# Changing a minibinder against a Parcubacteria Nudix hydrolase domain-containing protein

The target is a Nudix hydrolase domain-containing protein from the Parcubacteria group.

Target sequence: MDNKLFQVSIKGLIIKENKILLLHEKKDTWDLPGGRLQHGESFEQTLERECEEEMGVKCEVLDKQPTFSWIAEDSIGNWRVMLCFRIKLEHFNFRYSDECIGYDFFNKSTINTINVVPQIKRLKEFLQS

Starting binder: RDDDDDDRRLRIRLTAFPDDDDTPNTVTVVARPPPGNGYAELDLDDPALDWTDVSAVVVEALPV

Here is the predicted structure of the unmutated complex.
Amino acid sequence: MDNKLFQVSIKGLIIKENKILLLHEKKDTWDLPGGRLQHGESFEQTLERECEEEMGVKCEVLDKQPTFSWIAEDSIGNWRVMLCFRIKLEHFNFRYSDECIGYDFFNKSTINTINVVPQIKRLKEFLQS
Amino acid sequence: RDDDDDDRRLRIRLTAFPDDDDTPNTVTVVARPPPGNGYAELDLDDPALDWTDVSAVVVEALPV
Repeated sequence: MDNKLFQVSIKGLIIKENKILLLHEKKDTWDLPGGRLQHGESFEQTLERECEEEMGVKCEVLDKQPTFSWIAEDSIGNWRVMLCFRIKLEHFNFRYSDECIGYDFFNKSTINTINVVPQIKRLKEFLQS
Repeated sequence: RDDDDDDRRLRIRLTAFPDDDDTPNTVTVVARPPPGNGYAELDLDDPALDWTDVSAVVVEALPV
């Protein structure tokens, strides 16, 4: 069954000291914390579950509106809707999931030097000059 | 006269259901991903909506 699907994912934007937190994945790619919205979860519940799974940490959603949202097409033509909310983490002493090998904070300049999809680079517009 | 024949244009309706789902939150946007990037930004900035209480989302592709 090869139905094309719309997928909804909830991402967390953590800004600390004018830098954005990204997780380092095993394929030497970088991404925001978060993941797929599951049936019956609120967006906040999704972020809480994903932060616990990926980093072993509690989060708090800071804004009622998504800060940045996009739709992207994957390699097989399915559409993915991403909703990105400002969050804060209780601490940064993480316990990673299988796919995550680290994290770092990126400013407007350094976010351009890493392997990350173009829409995540747009998040630098939410940093102060 | 300058009508774009754009086969990648999507009209997306997101319907978000609060825990009391008699009053859904609905946003409709048009997305046109540019060639080569494969993404389009969605303008979902509606201050009347509270996205943190949403328990379900329906995403629909609509006729443009």

All structures and effects on binding described here are computed predictions, not measurements.

Trial 1. D53K reverses the charge of a binder loop residue that has no stable contact with the target. The predicted affinity conferred by D53K exceeds that of the parent sequence, meaning the best design so far. K53 finds no stable partner either, while binder L14 gains contact with target F43 and binder L44 leaves target S69. One less negative charge may help this very acidic binder, though the contacts do not establish why. D53K is carried forward.

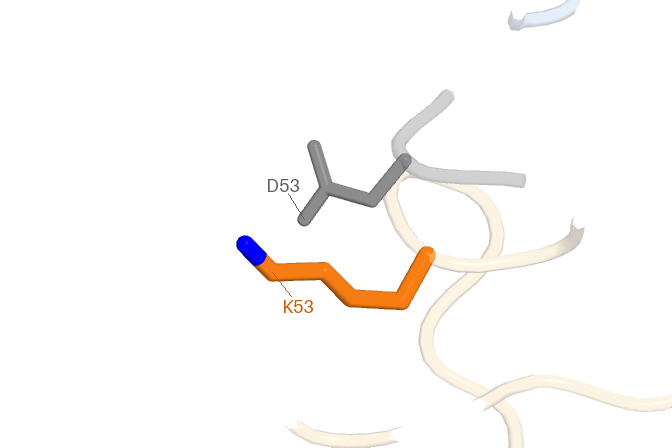
D53K, with the old side chain gray and the new one orange; target residues, blue in close-ups, are too distant to appear here. Each close-up shows one of several predicted models, with close polar atoms joined by dashes; a bond that most other predictions lack is treated as absent in the text.

Trial 2. L42A shortens a binder loop residue that rests against target S69, W70 and I71 and shares a backbone hydrogen bond with S69. Relative to the parent sequence, L42A is predicted to bind far worse. The binder can no longer be placed reliably on the target, which suggests that leucine's nonpolar bulk anchors it to this strand. The change is dropped.

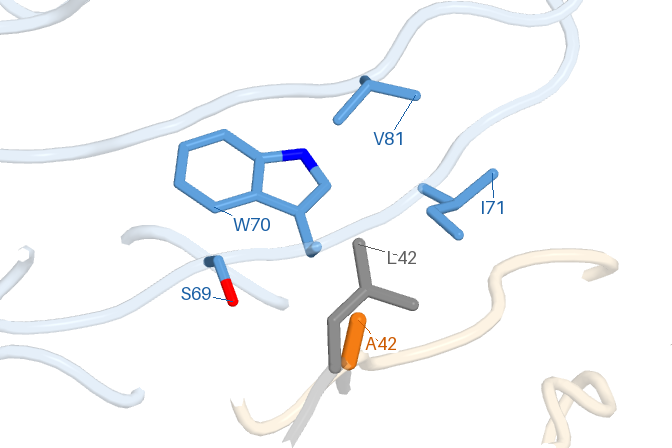
L42A beside target S69, W70, I71 and V81.

Trial 3. I12Q puts a polar amide in the binder's first strand, where isoleucine touches target V81. If I12Q is made, binding is expected to be comparable to that of the parent sequence. Q12 makes no lasting contact, and binder L14 and W51 lose target F43, but W51 gains target L83 and a backbone hydrogen bond with target K64. These shifts may cancel out. I12 stays.

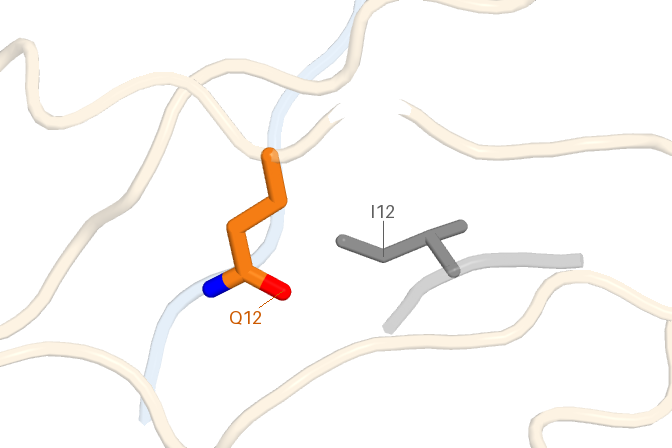
I12Q, with the old binder overlaid on the new pose and no target residue near enough to draw.

Trial 4. Y39K places a flexible, charged side chain in the binder's third strand, where tyrosine lies against target W70, A72, P118 and Q119. The computed affinity conferred by Y39K trails that of the parent sequence by a wide margin. No dependable bound arrangement emerges, presumably because lysine cannot cover this largely nonpolar patch as a ring does. Y39 is retained.

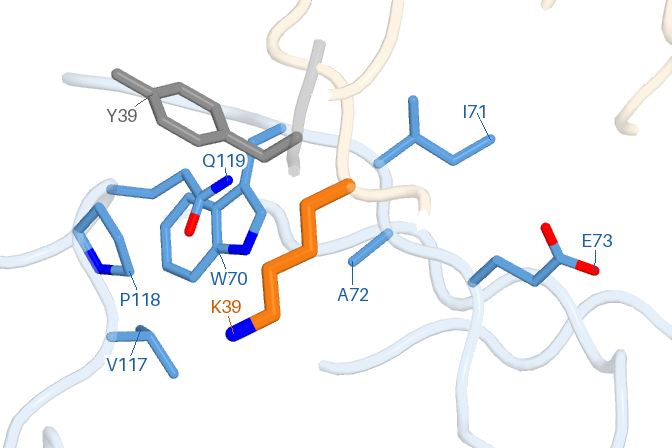
Y39K among target residues including W70, A72, P118 and Q119.

Trial 5. A40I enlarges a residue in the binder's third strand whose backbone hydrogen-bonds to that of target I71. Relative to the parent sequence, A40I is predicted to bind better. I40 keeps that bond and adds no contact. Since side chains branched at the beta carbon favor strands, isoleucine may hold the backbone in the shape needed for pairing. A40I joins D53K in the parent sequence.

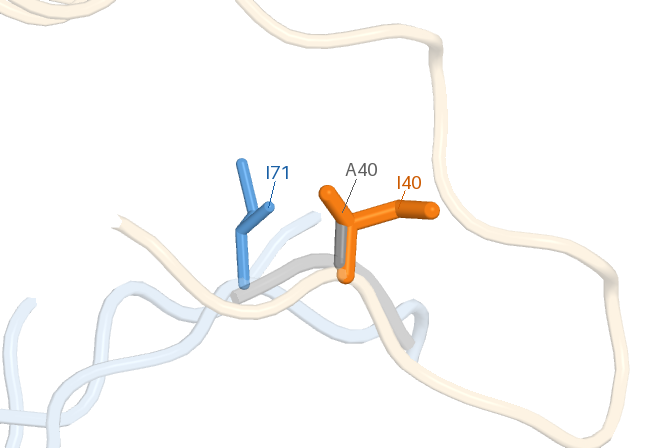
A40I next to target I71.

Trial 6. L44T makes a binder loop residue smaller and more polar, where leucine only grazes target S69 and L83. If L44T is made, modelled binding is much poorer than that of the parent sequence. T44 has no persistent contact. Binder L10 loses target W79 and binder P34 loses target I71 and A72, despite gains at binder D50 and W51. Leucine may therefore help seat the whole binder, and it stays.

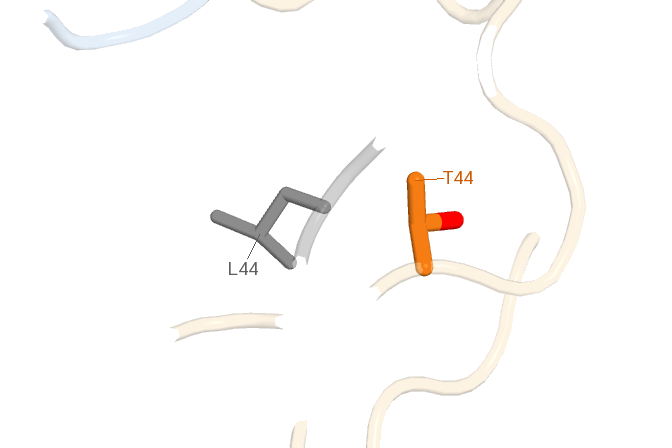
L44T, with the old binder superimposed on the new pose and no target residue within drawing range.

Trial 7. D46E lengthens an acidic side chain in a binder loop, where aspartate lightly brushes target Q65. The predicted affinity with D46E falls below that of the parent sequence. The E46 backbone hydrogen-bonds to Q65 and binder L44 and D50 gain contacts, but binder Y39 loses target F68 and binder W51 loses target F43. The longer side chain may shift the loop unfavorably, although these mixed effects give no clear cause. D46 remains.

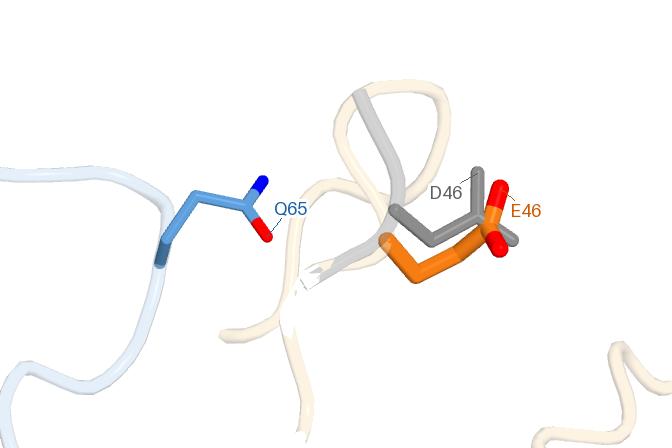
D46E alongside target Q65.

Trial 8. L42F puts an aromatic ring in place of the binder loop leucine that contacts target S69, W70 and I71. Relative to the parent sequence, L42F is expected to bind far worse. F42 keeps those contacts and the backbone bond with S69, and also reaches target V81 and L83. However, binder P34 comes away from target I71 and A72. The ring may be too bulky to fit without displacing other parts of the binder, so extra contacts need not mean a better fit. L42F is discarded.

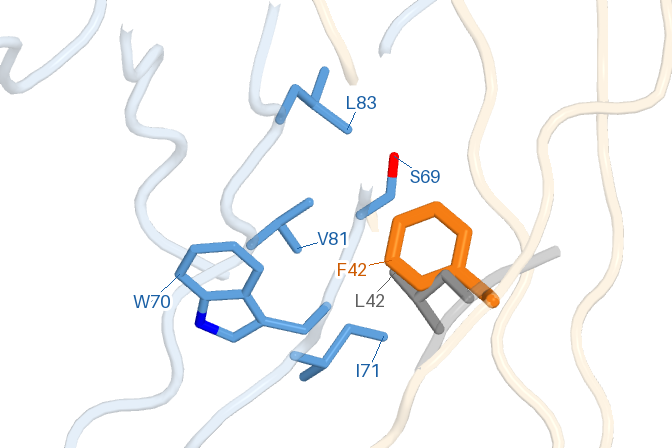
L42F with target S69, W70, I71, V81 and L83.

Trial 9. G38I adds a branched side chain just before the binder's third strand, at a loop glycine that skims target A72 and E73. If G38I is made, predicted binding is far weaker than for the parent sequence. The model yields no trustworthy placement of the binder. Glycine plausibly allows a bend or close approach that isoleucine prevents, and it is kept.

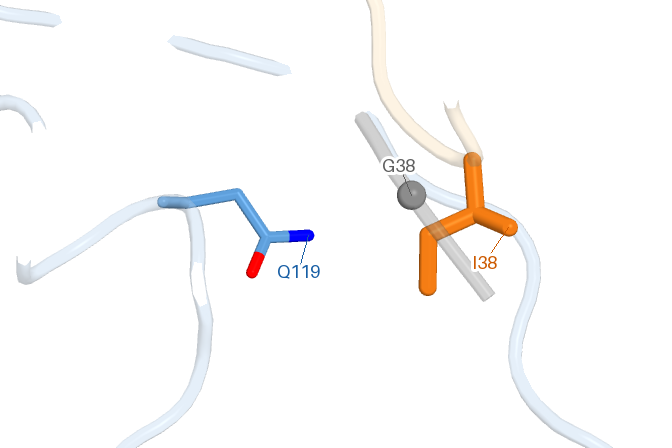
G38I near target Q119.

Trial 10. V54T exchanges a methyl group for a hydroxyl on a binder loop residue that leans on target F43. The modelled affinity conferred by V54T lags far behind that of the parent sequence. T54 still touches F43 and adds a backbone hydrogen bond with it, but among other shifts binder P34 again loses target I71 and A72. A likely cost is burying a polar group against a phenyl ring. V54 stays.

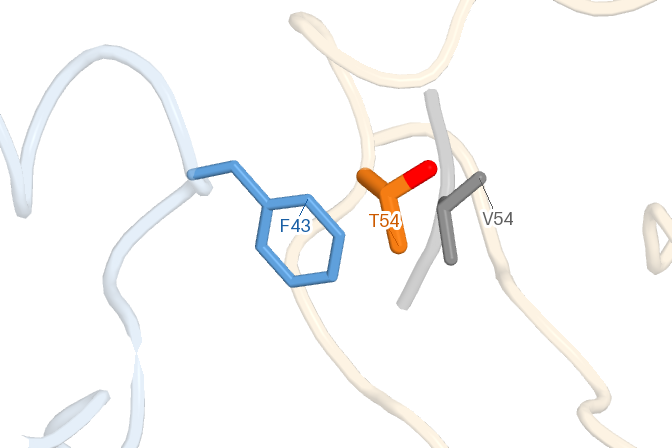
V54T beside target F43.

Trial 11. A61I enlarges a residue in the binder's fourth strand that has no regular target contact in the parent sequence. Relative to that sequence, A61I is predicted to bind worse. I61 reaches target W79 and several binder loop residues gain contacts, while binder W51 loses target F43. These contacts do not explain the decline. The change is dropped.

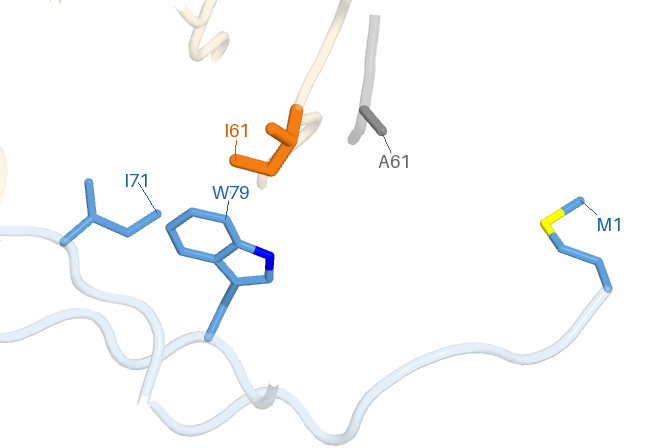
A61I with target M1, I71 and W79.

Trial 12. P33H replaces a binder loop proline that sits against target W79. If P33H is made, binding is expected to be poorer than that of the parent sequence. H33 still meets W79, but contacts shift elsewhere, with neighboring binder P34 losing target I71. Proline restricts the backbone, so histidine may leave this loop less well organized. P33 is retained.

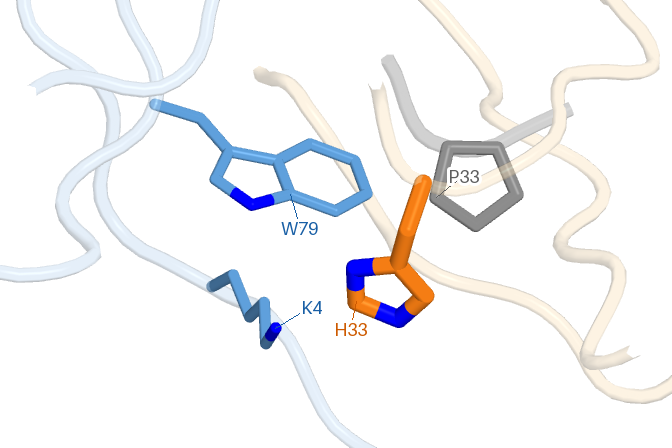
P33H near target K4 and W79.

Trial 13. L10M introduces an unbranched side chain in the binder's first strand, where leucine also touches target W79. The computed affinity conferred by L10M trails that of the parent sequence. M10 preserves that contact, while gains and losses elsewhere include binder V57 leaving target V8. Flexible methionine may cost more to hold still against the tryptophan ring. L10 remains.

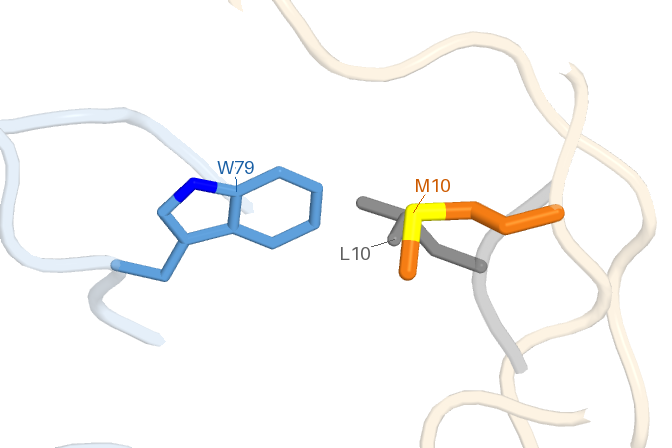
L10M and target W79, with the old binder overlaid on the new pose.

Trial 14. Y39F removes the hydroxyl from the binder's third-strand tyrosine, which now contacts target F68, W70, P118 and Q119. Relative to the parent sequence, Y39F is predicted to bind about the same. F39 keeps those partners and adds target R122. Taken with Y39K, this suggests that the ring matters and the hydroxyl is dispensable. The parent sequence keeps Y39.

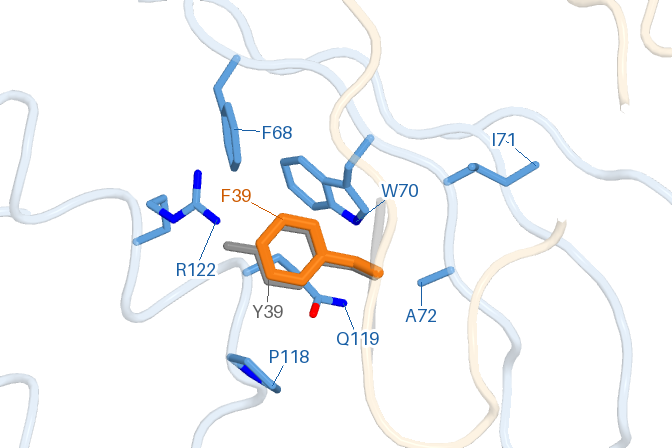
Y39F among target residues including F68, W70, P118, Q119 and R122.

Trial 15. L42I moves the branch point of the binder loop side chain lying on target S69, W70 and I71. If L42I is made, modelled binding is weaker than that of the parent sequence. I42 keeps the same partners and backbone bond, while binder I12 gains target I71 and binder Y39 loses target F68. The penalty is milder than with alanine or phenylalanine, suggesting that size matters most here but shape also counts. L42 stays.

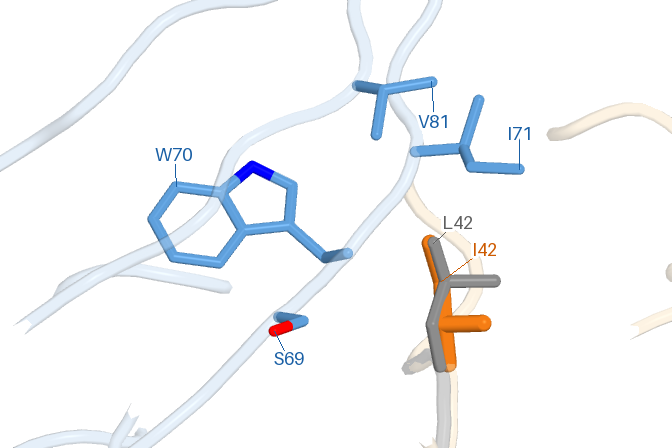
L42I beside target S69, W70, I71 and V81.

Trial 16. W51F puts a smaller aromatic ring in a binder loop, where tryptophan touches target F43, K64, Q65 and P66. The predicted affinity conferred by W51F exceeds that of the parent sequence. F51 gives up F43, keeps Q65 and P66, reaches target F85 and forms a backbone hydrogen bond with K64. Binder L44, L49 and D50 gain contacts too, though these also appear in unsuccessful trials. The smaller ring may simply settle more comfortably against P66 and F85. W51F is carried forward.

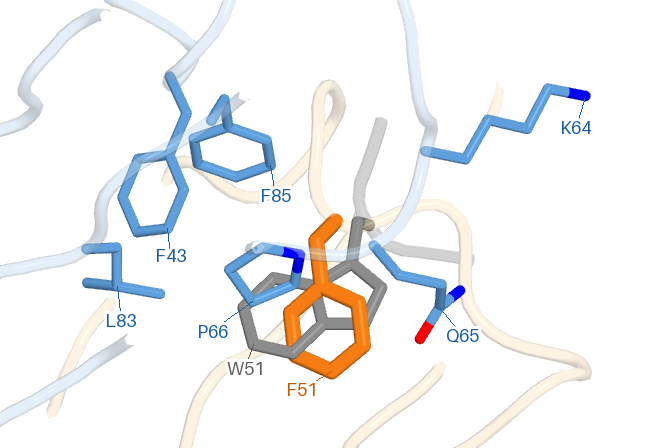
W51F with target F43, K64, Q65, P66, L83 and F85.

The best design overall is D53K+A40I+W51F. It is predicted to bind far better than the starting binder, and its interface is modelled with confidence.

Final binder: RDDDDDDRRLRIRLTAFPDDDDTPNTVTVVARPPPGNGYIELDLDDPALDFTKVSAVVVEALPV

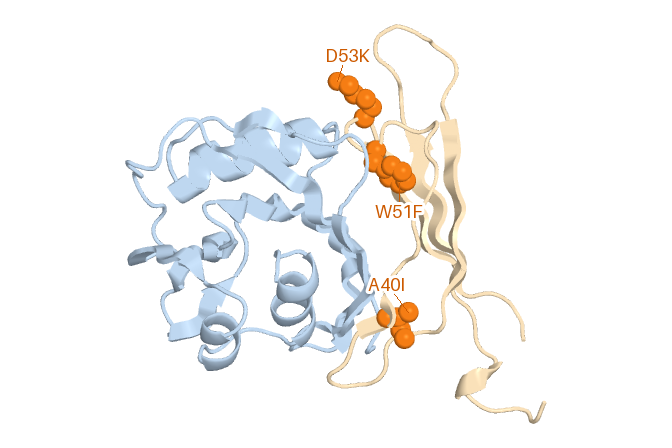
The final complex, with the target pale blue, the binder pale orange and the side chains changed by D53K+A40I+W51F as orange spheres.

The predictions favor a binder that pairs with the target strand from S69 to I71 through the backbones of binder positions 40 and 42. Strand-forming isoleucine is preferred to alanine at 40, and leucine beats the smaller, larger and differently branched alternatives tried at 42. Binder position 39 calls for an aromatic ring against target W70 and Q119, with either tyrosine or phenylalanine serving. Nearby, binder E41, which no trial varies, forms a salt bridge with target R122.

At a second patch, the predictions favor phenylalanine over tryptophan at binder position 51, against target P66 and F85, and nonpolar valine at binder position 54, against target F43. Lysine is preferred to aspartate at binder position 53, perhaps because of target E44, with which it forms a salt bridge in the final model. Around target W79, binder L10 and P33 fare better than their replacements.

The changes most strongly disfavored by the predictions are adding bulk at binder G38, trading the Y39 ring for lysine, resizing L42, and putting polar threonine at L44 or V54. Even binder residues with little direct contact, such as G38, can matter greatly, and a new contact alone is no assurance of better predicted binding.